Varying a nanobody against the FAD assembly factor SdhE

The starting design was a 118-residue nanobody modelled against SdhE, an FAD assembly factor from Alphaproteobacteria. It sat across a target helix and the loop that follows, using its three binding loops (CDR1, CDR2 and CDR3) and part of its framework. All structures and binding effects here are model predictions, and experiments might show something different.

Target sequence: MTLNIEELKRKIIYRSIYRGTKEMDILLNAFTKTIIDKLNEKELQNLLDLLTIDDGNLYKFKEGKKINLTIKENRITKLFKEYVYKK

Starting nanobody: QVQLQESGGGLVQAGGSLRLSCTTSGFTSQIIGLSWFRQAPGEEREFVGRILDDDGLTRYADSVKGRFTISRDNAKNTFYLQMNSLKTEDTAVYYCAAVGQRDGKEYWGQGTQVTVSS

This is the structural model for those sequences.
Amino acid sequence: MTLNIEELKRKIIYRSIYRGTKEMDILLNAFTKTIIDKLNEKELQNLLDLLTIDDGNLYKFKEGKKINLTIKENRITKLFKEYVYKK
Amino acid sequence: QVQLQESGGGLVQAGGSLRLSCTTSGFTSQIIGLSWFRQAPGEEREFVGRILDDDGLTRYADSVKGRFTISRDNAKNTFYLQMNSLKTEDTAVYYCAAVGQRDGKEYWGQGTQVTVSS
């Protein structure tokens, strides 16, 4: 079943906040909300794919550490690595 | 139209196990995921874990990781929270909640009491 853009955004937001670690929930939700309305459909799918990765591997990826996953790099992963959360 | 109903709560000794059920009905489309929350008296509601509807991927709060498992039975429209190695700090009212894929609305059950005695 193909989701429209609004439905896809809802799925993305859900995945950004129910992750199990308070620190990563805050970071990923803030990152997601910063960019989500500026993305086309392909970029939204790339963001959804990023958010399927577990918090431990995402943290290592953001810090440039080796991980046991292959993460296909794109504009979204670059934005994530550069993102700095400020209260 | 949409209903979630928890069951399986009760009194259990520390170290014991319980399985909670969340039965879903009335959804006209897929859900994004099903989440379990808990709330102890005088505390804020706490996320416990969730399962995504499309791929079944689970996530858990650090406080329950390794002890609690979420699963589903599509034939019965039911989700489970298996709670093992229970501790007195697990005492709370447990809620299931779901978000509808198409309407974006969050639906909650009425809650089921779990009491863990030492």

Numbering is sequential along each chain and follows no antibody scheme. In CDR1, the binder's Ile32 lay against target Arg10, Lys11 and Tyr14, and Ser35 hydrogen-bonded to that tyrosine. In CDR2, Leu52 rested on target Tyr14 and Arg15, Asp54 formed salt bridges with Lys11 and Arg15, and Asp55 also paired with Arg15. Binder Phe37, Phe47 and Arg50 gathered around target Tyr18, while Gln101 and Arg102 of CDR3 reached target Glu7. Each variant was made from the best design so far, called the template.

The first variant combined I32N, L34Y, D54S and D103N, and the model expected binding to fall sharply. It could not place this nanobody reliably, so only the old contacts offered clues. Asparagine at binder position 32 put a polar group where isoleucine had covered the helix, and serine at 54 lacked the charge that had paired with target Lys11 and Arg15. The cost of each replacement could not be separated.

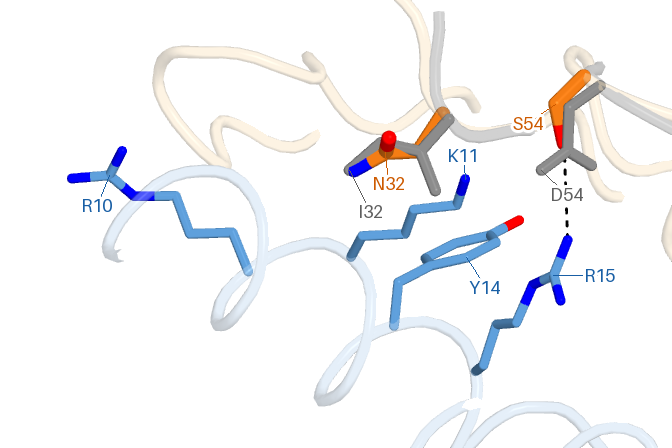
I32N and D54S are shown with old side chains in gray, new ones in orange, and target Arg10, Lys11, Tyr14 and Arg15 in blue. Each close-up shows one of several predicted models, with close polar atoms joined by dashes; the text follows the consensus of the predictions, so the two can differ.

Next came I32L, G33F, L57G and Q101Y, in sum a predicted setback. No dependable pose emerged. Binder Gln101 had touched target Leu3 and hydrogen-bonded to the backbone of Glu7, while Gly33 had grazed target Tyr14. Large rings at these positions may have been hard to accommodate.

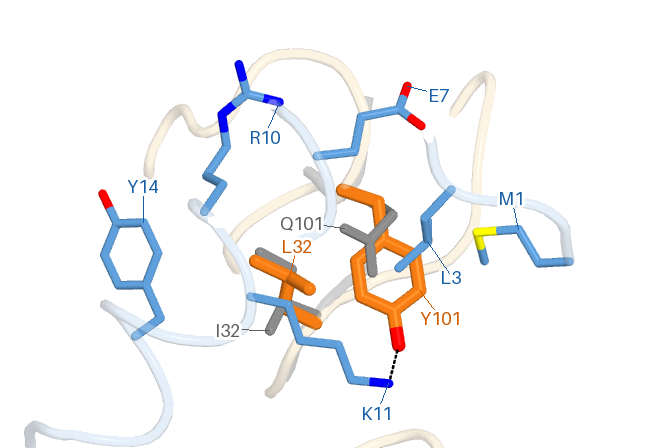
Q101Y and I32L are shown with target Leu3, Glu7, Arg10, Lys11 and Tyr14.

With L34I and G104L, the modelled complex seemed more loosely bound, and its geometry was uncertain. Binder Leu34 had only brushed target Tyr14, as Gly104 had target Arg10, so the contacts did not explain the drop. Glycine permits backbone angles that leucine disfavors, which might have mattered to the shape of CDR3.

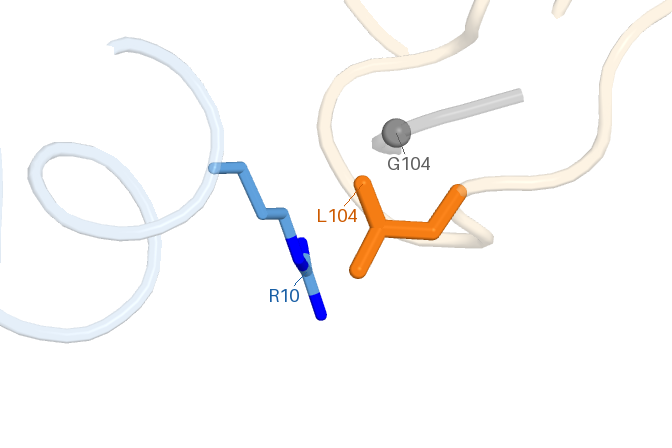
G104L is shown beside target Arg10.

Once I32M, L52F, D54S and D103E were introduced, the predicted interaction strengthened. Binder Met32 kept the packing against target Arg10, Lys11 and Tyr14, and Phe52 kept that against Tyr14 and Arg15. The flat phenyl ring may have suited those neighbors better, since tyrosine and arginine both offer flat faces. Binder Ser54 traded the salt bridges for a hydrogen bond to target Arg15, and Glu103 made no lasting contact. Target Tyr14 lost its hydrogen bond to binder Ser35 but gained bonds to Arg50 and the Gly33 backbone. All four replacements entered the template, with the credit shared.

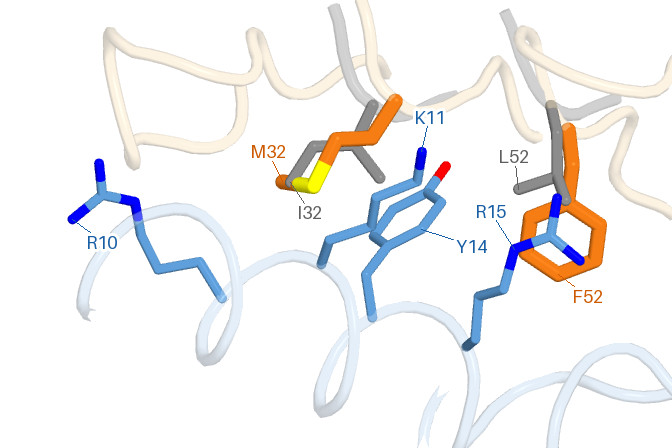
I32M and L52F are shown with target Arg10, Lys11, Tyr14 and Arg15.

Against the target, the form carrying G33Y and D55Y was predicted to perform far worse than the template. It had no convincing pose. Removing the charge of binder Asp55 ruled out its salt bridge to target Arg15, and a tyrosine at 33 may have crowded the spot where the binder's backbone had bonded to target Tyr14.

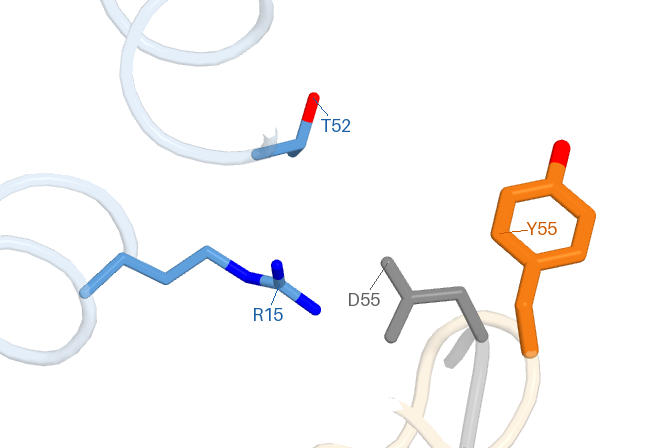
D55Y is shown near target Arg15 and Thr52, with the variant laid onto the template's pose.

For F52W and R102N, the model expected binding to fall, and it settled on no clear arrangement. Tryptophan may have been too bulky for the place binder Phe52 occupied against target Tyr14 and Arg15. The short, neutral asparagine also could not reproduce the salt bridge from binder Arg102 to target Glu7.

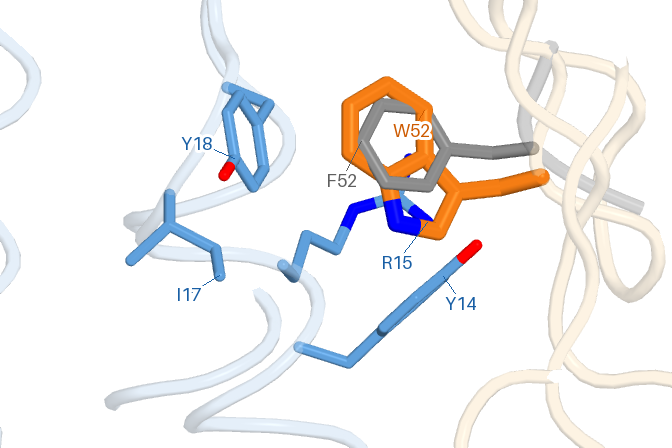
F52W is shown with target Tyr14, Arg15, Ile17 and Tyr18.

The computed verdict on M32Y, G33V, S54D and Q101Y was a setback. Without a trustworthy pose, the new contacts were unknown. In the template, the backbones of binder Gly33 and Gln101 had hydrogen-bonded to target Tyr14 and Arg10 respectively, and bulkier side chains could have disturbed such close approaches.

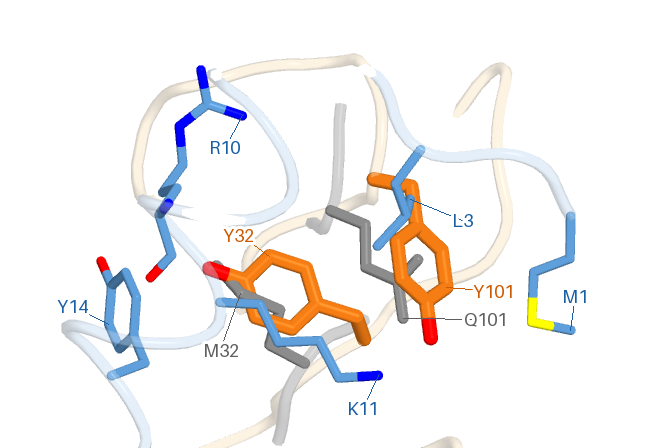
Q101Y and M32Y are shown with target Leu3, Arg10, Lys11 and Tyr14.

With M32Y and S54D, the modelled complex seemed more tightly bound. Binder Tyr32 covered target Arg10, Lys11 and Tyr14 as methionine had, and added a hydrogen bond to the backbone of Glu7. Tyrosine can do both jobs because its ring carries a hydroxyl. Binder Asp54 again formed salt bridges with target Lys11 and Arg15, and Ser35 regained its bond to Tyr14. This variant became the template. It differed from the previous one only in lacking G33V and Q101Y, which pointed to one or both as the cause of that setback.

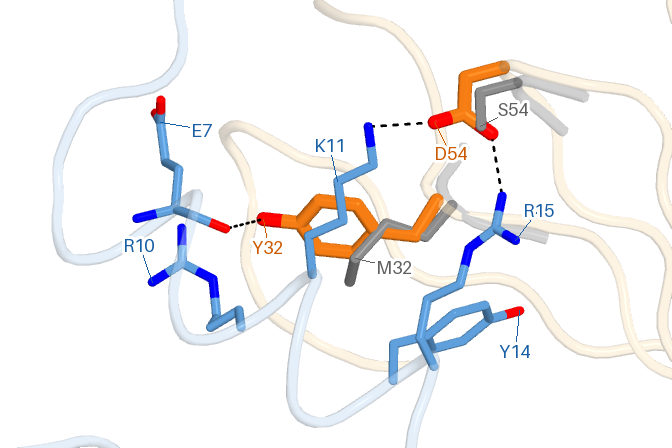
M32Y and S54D are shown with target Glu7, Arg10, Lys11, Tyr14 and Arg15.

After Y32N, S35T, R59K and G104L went in, the computed interaction weakened. Binder Asn32 still touched target Lys11 and Tyr14 but lost Arg10 and the bond to Glu7. Thr35 preserved the hydrogen bond to target Tyr14, Lys59 stayed against target Arg19 and bonded to its backbone, and Leu104 remained peripheral. The shorter reach at 32 was a plausible cause, though binder Gln101 also lost its backbone bond to target Arg10.

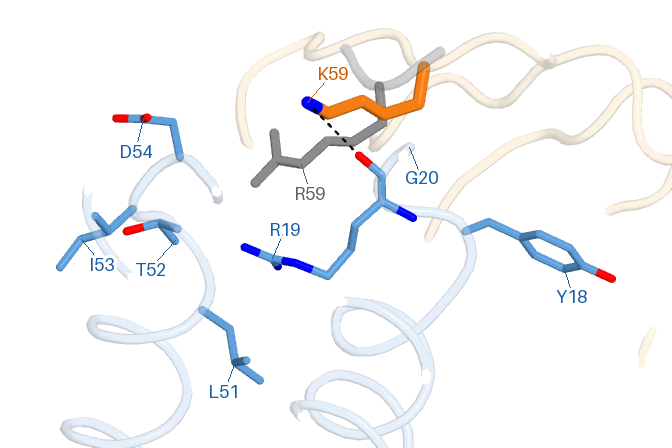
R59K is shown with target Tyr18, Arg19, Gly20 and the stretch from Leu51 to Asp54.

The form with R50K and L57S was predicted to perform better than the template. Binder Arg50 had hydrogen-bonded to both the side chain and the backbone of target Tyr14. Lys50 bonded to the backbones of Tyr14 and Ile17 instead, while still lying against Tyr14 and Tyr18. Its compact charged tip may have suited the carbonyl oxygens exposed where the helix ends. Binder Ser57 only skimmed target Arg15, though a polar residue at the rim could also have helped, and binder Asp54 gained packing against target Lys11. Both replacements were carried forward.

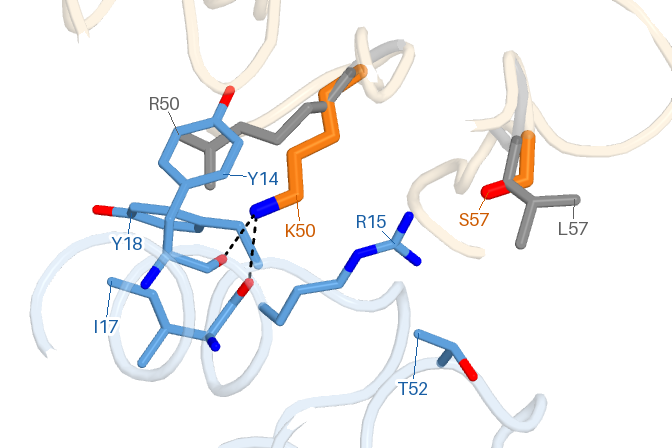
R50K and L57S are shown with target Tyr14, Arg15, Ile17, Tyr18 and Thr52.

For Q30S, G33A, K50R and V99F, the model expected binding to fall steeply. Binder Ala33 pressed against target Tyr14 without glycine's backbone hydrogen bond, and Arg50 gave up the bonds to the target backbone. Phe99 touched Tyr14 as valine had, and position 30 stayed out of contact. Added bulk around that tyrosine may have shifted the binder, since its Tyr32 also lost target Glu7 and Arg10 and bonded to Arg15.

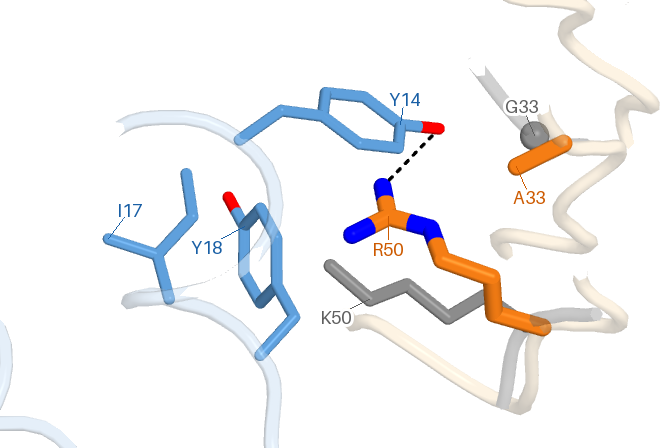
K50R and G33A are shown with target Tyr14, Ile17 and Tyr18.

Y32W and S35V together amounted to a large predicted setback. Binder Trp32 spread over target Glu7, Arg10, Lys11 and Tyr14 but made no hydrogen bond to Glu7. Val35 had no hydroxyl to offer target Tyr14, and the bond from binder Gly33 disappeared too. Extra nonpolar surface apparently did not make up for these polar contacts.

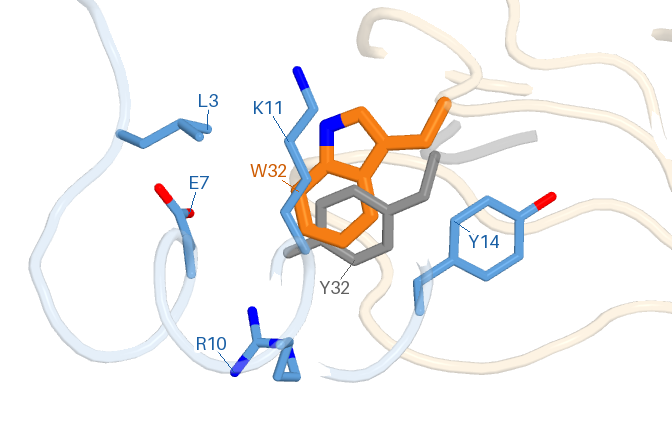
Y32W is shown with target Leu3, Glu7, Arg10, Lys11 and Tyr14.

With Y32L and G104T, the complex seemed more loosely bound in the model. Binder Leu32 retained target Lys11 and Tyr14 but no longer reached Glu7 or Arg10. Thr104 had no consistent partner where glycine had made only a glancing contact, so the visible loss lay mainly at 32.

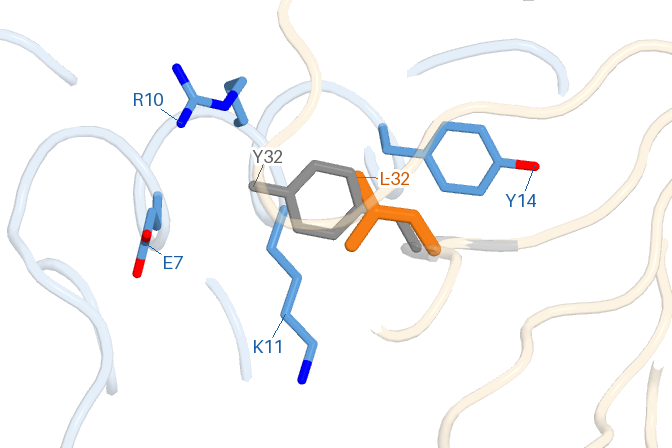
Y32L is shown with target Glu7, Arg10, Lys11 and Tyr14.

Once L34Y, D54W, D55Q and G104Q were introduced, the predicted interaction weakened greatly. Neither Trp54 nor Gln55 of the binder held on to the target, whereas the aspartates had paired with its positive patch at Lys11 and Arg15. Losing that charge match was a likely contributor. CDR1 also rearranged: Tyr34 took over Gly33's backbone bond to target Tyr14, and Tyr32 let go of target Glu7 and Arg10. Binder Gln104 stayed at the margin.

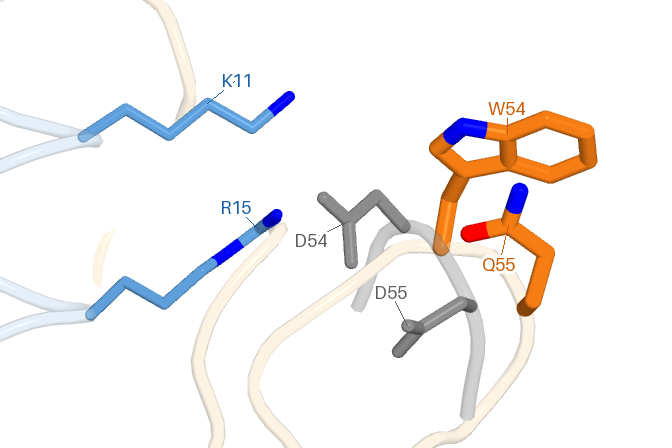
D54W and D55Q are shown with target Lys11 and Arg15.

The form bearing Y32I and D55G was computed to perform far worse than the template. Binder Ile32 touched only target Lys11 and Tyr14, and Gly55 lost the salt bridge to Arg15. The neighboring binder Asp54 also parted from target Lys11. Binder Asp53 picked up that lysine, but apparently this did not compensate.

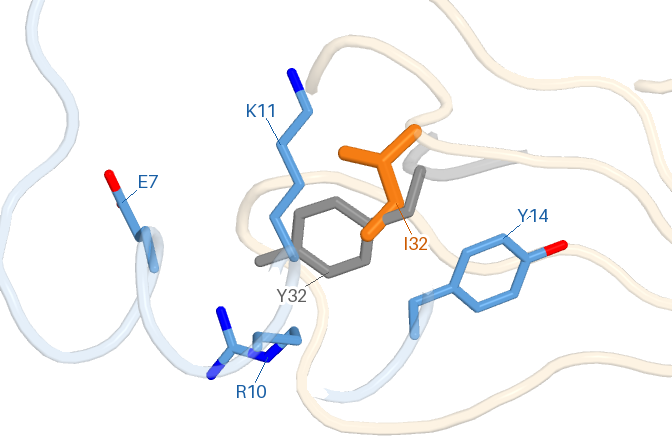
Y32I is shown with target Glu7, Arg10, Lys11 and Tyr14.

For Y32I paired with R102N, the model expected a large fall in binding. Here binder Ile32 kept target Arg10, Lys11 and Tyr14 but could not hydrogen-bond to Glu7, and the backbone bond to Tyr14 moved from binder Gly33 to Leu34. Asn102 only grazed target Glu7 and Arg10, as arginine did in this template. That suggested Tyr32 supplied more than packing, although an effect of R102N on CDR3 could not be excluded.

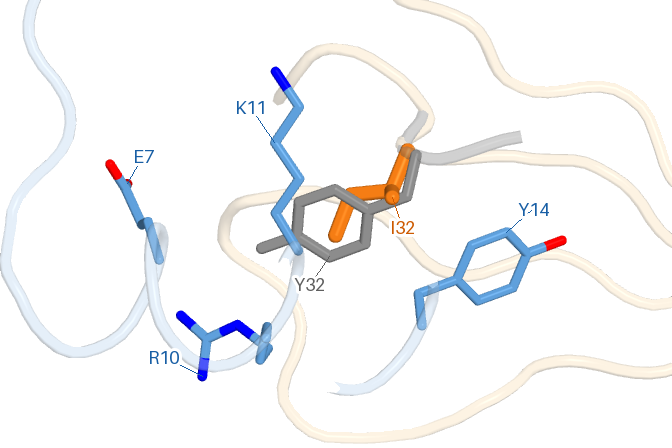
Y32I is shown beside target Glu7, Arg10, Lys11 and Tyr14.

The prediction for Y32H and G104A was a setback. Binder His32 offered a smaller ring that met target Lys11 and Tyr14 but missed Arg10 and the Glu7 backbone. Ala104, like glycine, hardly met the target. Binder Lys50 gained a bond to the backbone of target Tyr18, seemingly too little to offset the losses.

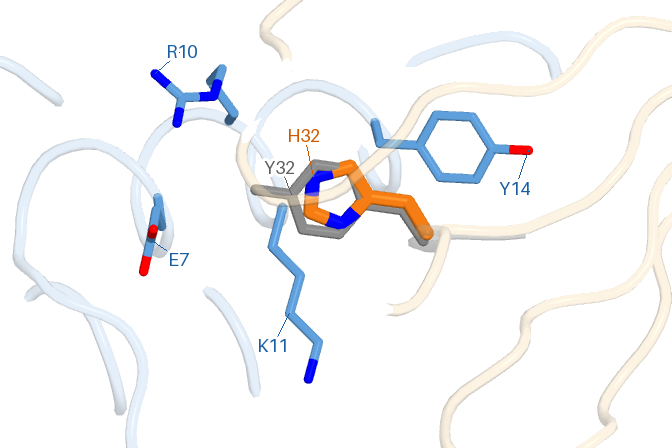
Y32H is shown with target Glu7, Arg10, Lys11 and Tyr14.

The best design overall was the template completed by R50K and L57S. It differed from the start by I32Y, R50K, L52F, L57S and D103E, with binder position 54 back at aspartate. It was predicted to bind far better than the starting design, with moderate confidence in the modelled interface.

Final nanobody: QVQLQESGGGLVQAGGSLRLSCTTSGFTSQIYGLSWFRQAPGEEREFVGKIFDDDGSTRYADSVKGRFTISRDNAKNTFYLQMNSLKTEDTAVYYCAAVGQREGKEYWGQGTQVTVSS

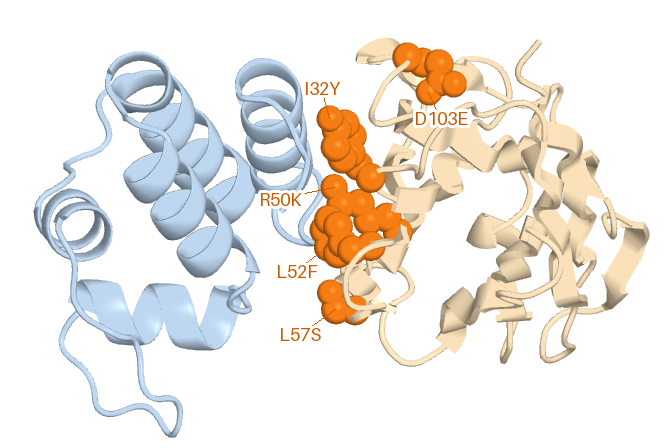
The whole final complex is shown with the target in pale blue, the binder in pale orange, and side chains that differ from the start as orange spheres.

The predictions favored a binder that surrounded target Tyr14 and Tyr18 and matched the positive charge beside them. At binder position 32 they preferred tyrosine, which lay along the helix and reached the backbone of target Glu7. Around target Tyr14, the best arrangement had glycine at binder position 33, a small hydroxyl side chain at 35, phenylalanine at 52 and valine at 99. Lysine at binder position 50 bonded to the target backbone at the helix end, and aspartates at 54 and 55 met the patch formed by target Lys11 and Arg15. Binder Phe37 and Phe47, which were never varied, covered target Tyr18, while Arg59 and Gln101 held the edges at target Arg19 and Arg10.

The predictions argued against adding a side chain at binder position 33, removing the charge at 55, or exchanging Tyr32 for a residue that lost its hydrogen bond, even a larger one. Variants that altered Gln101, Arg102 or Gly104 in CDR3 also all fared worse. Because every variant carried several replacements, these preferences were firmer for the combinations than for any single residue.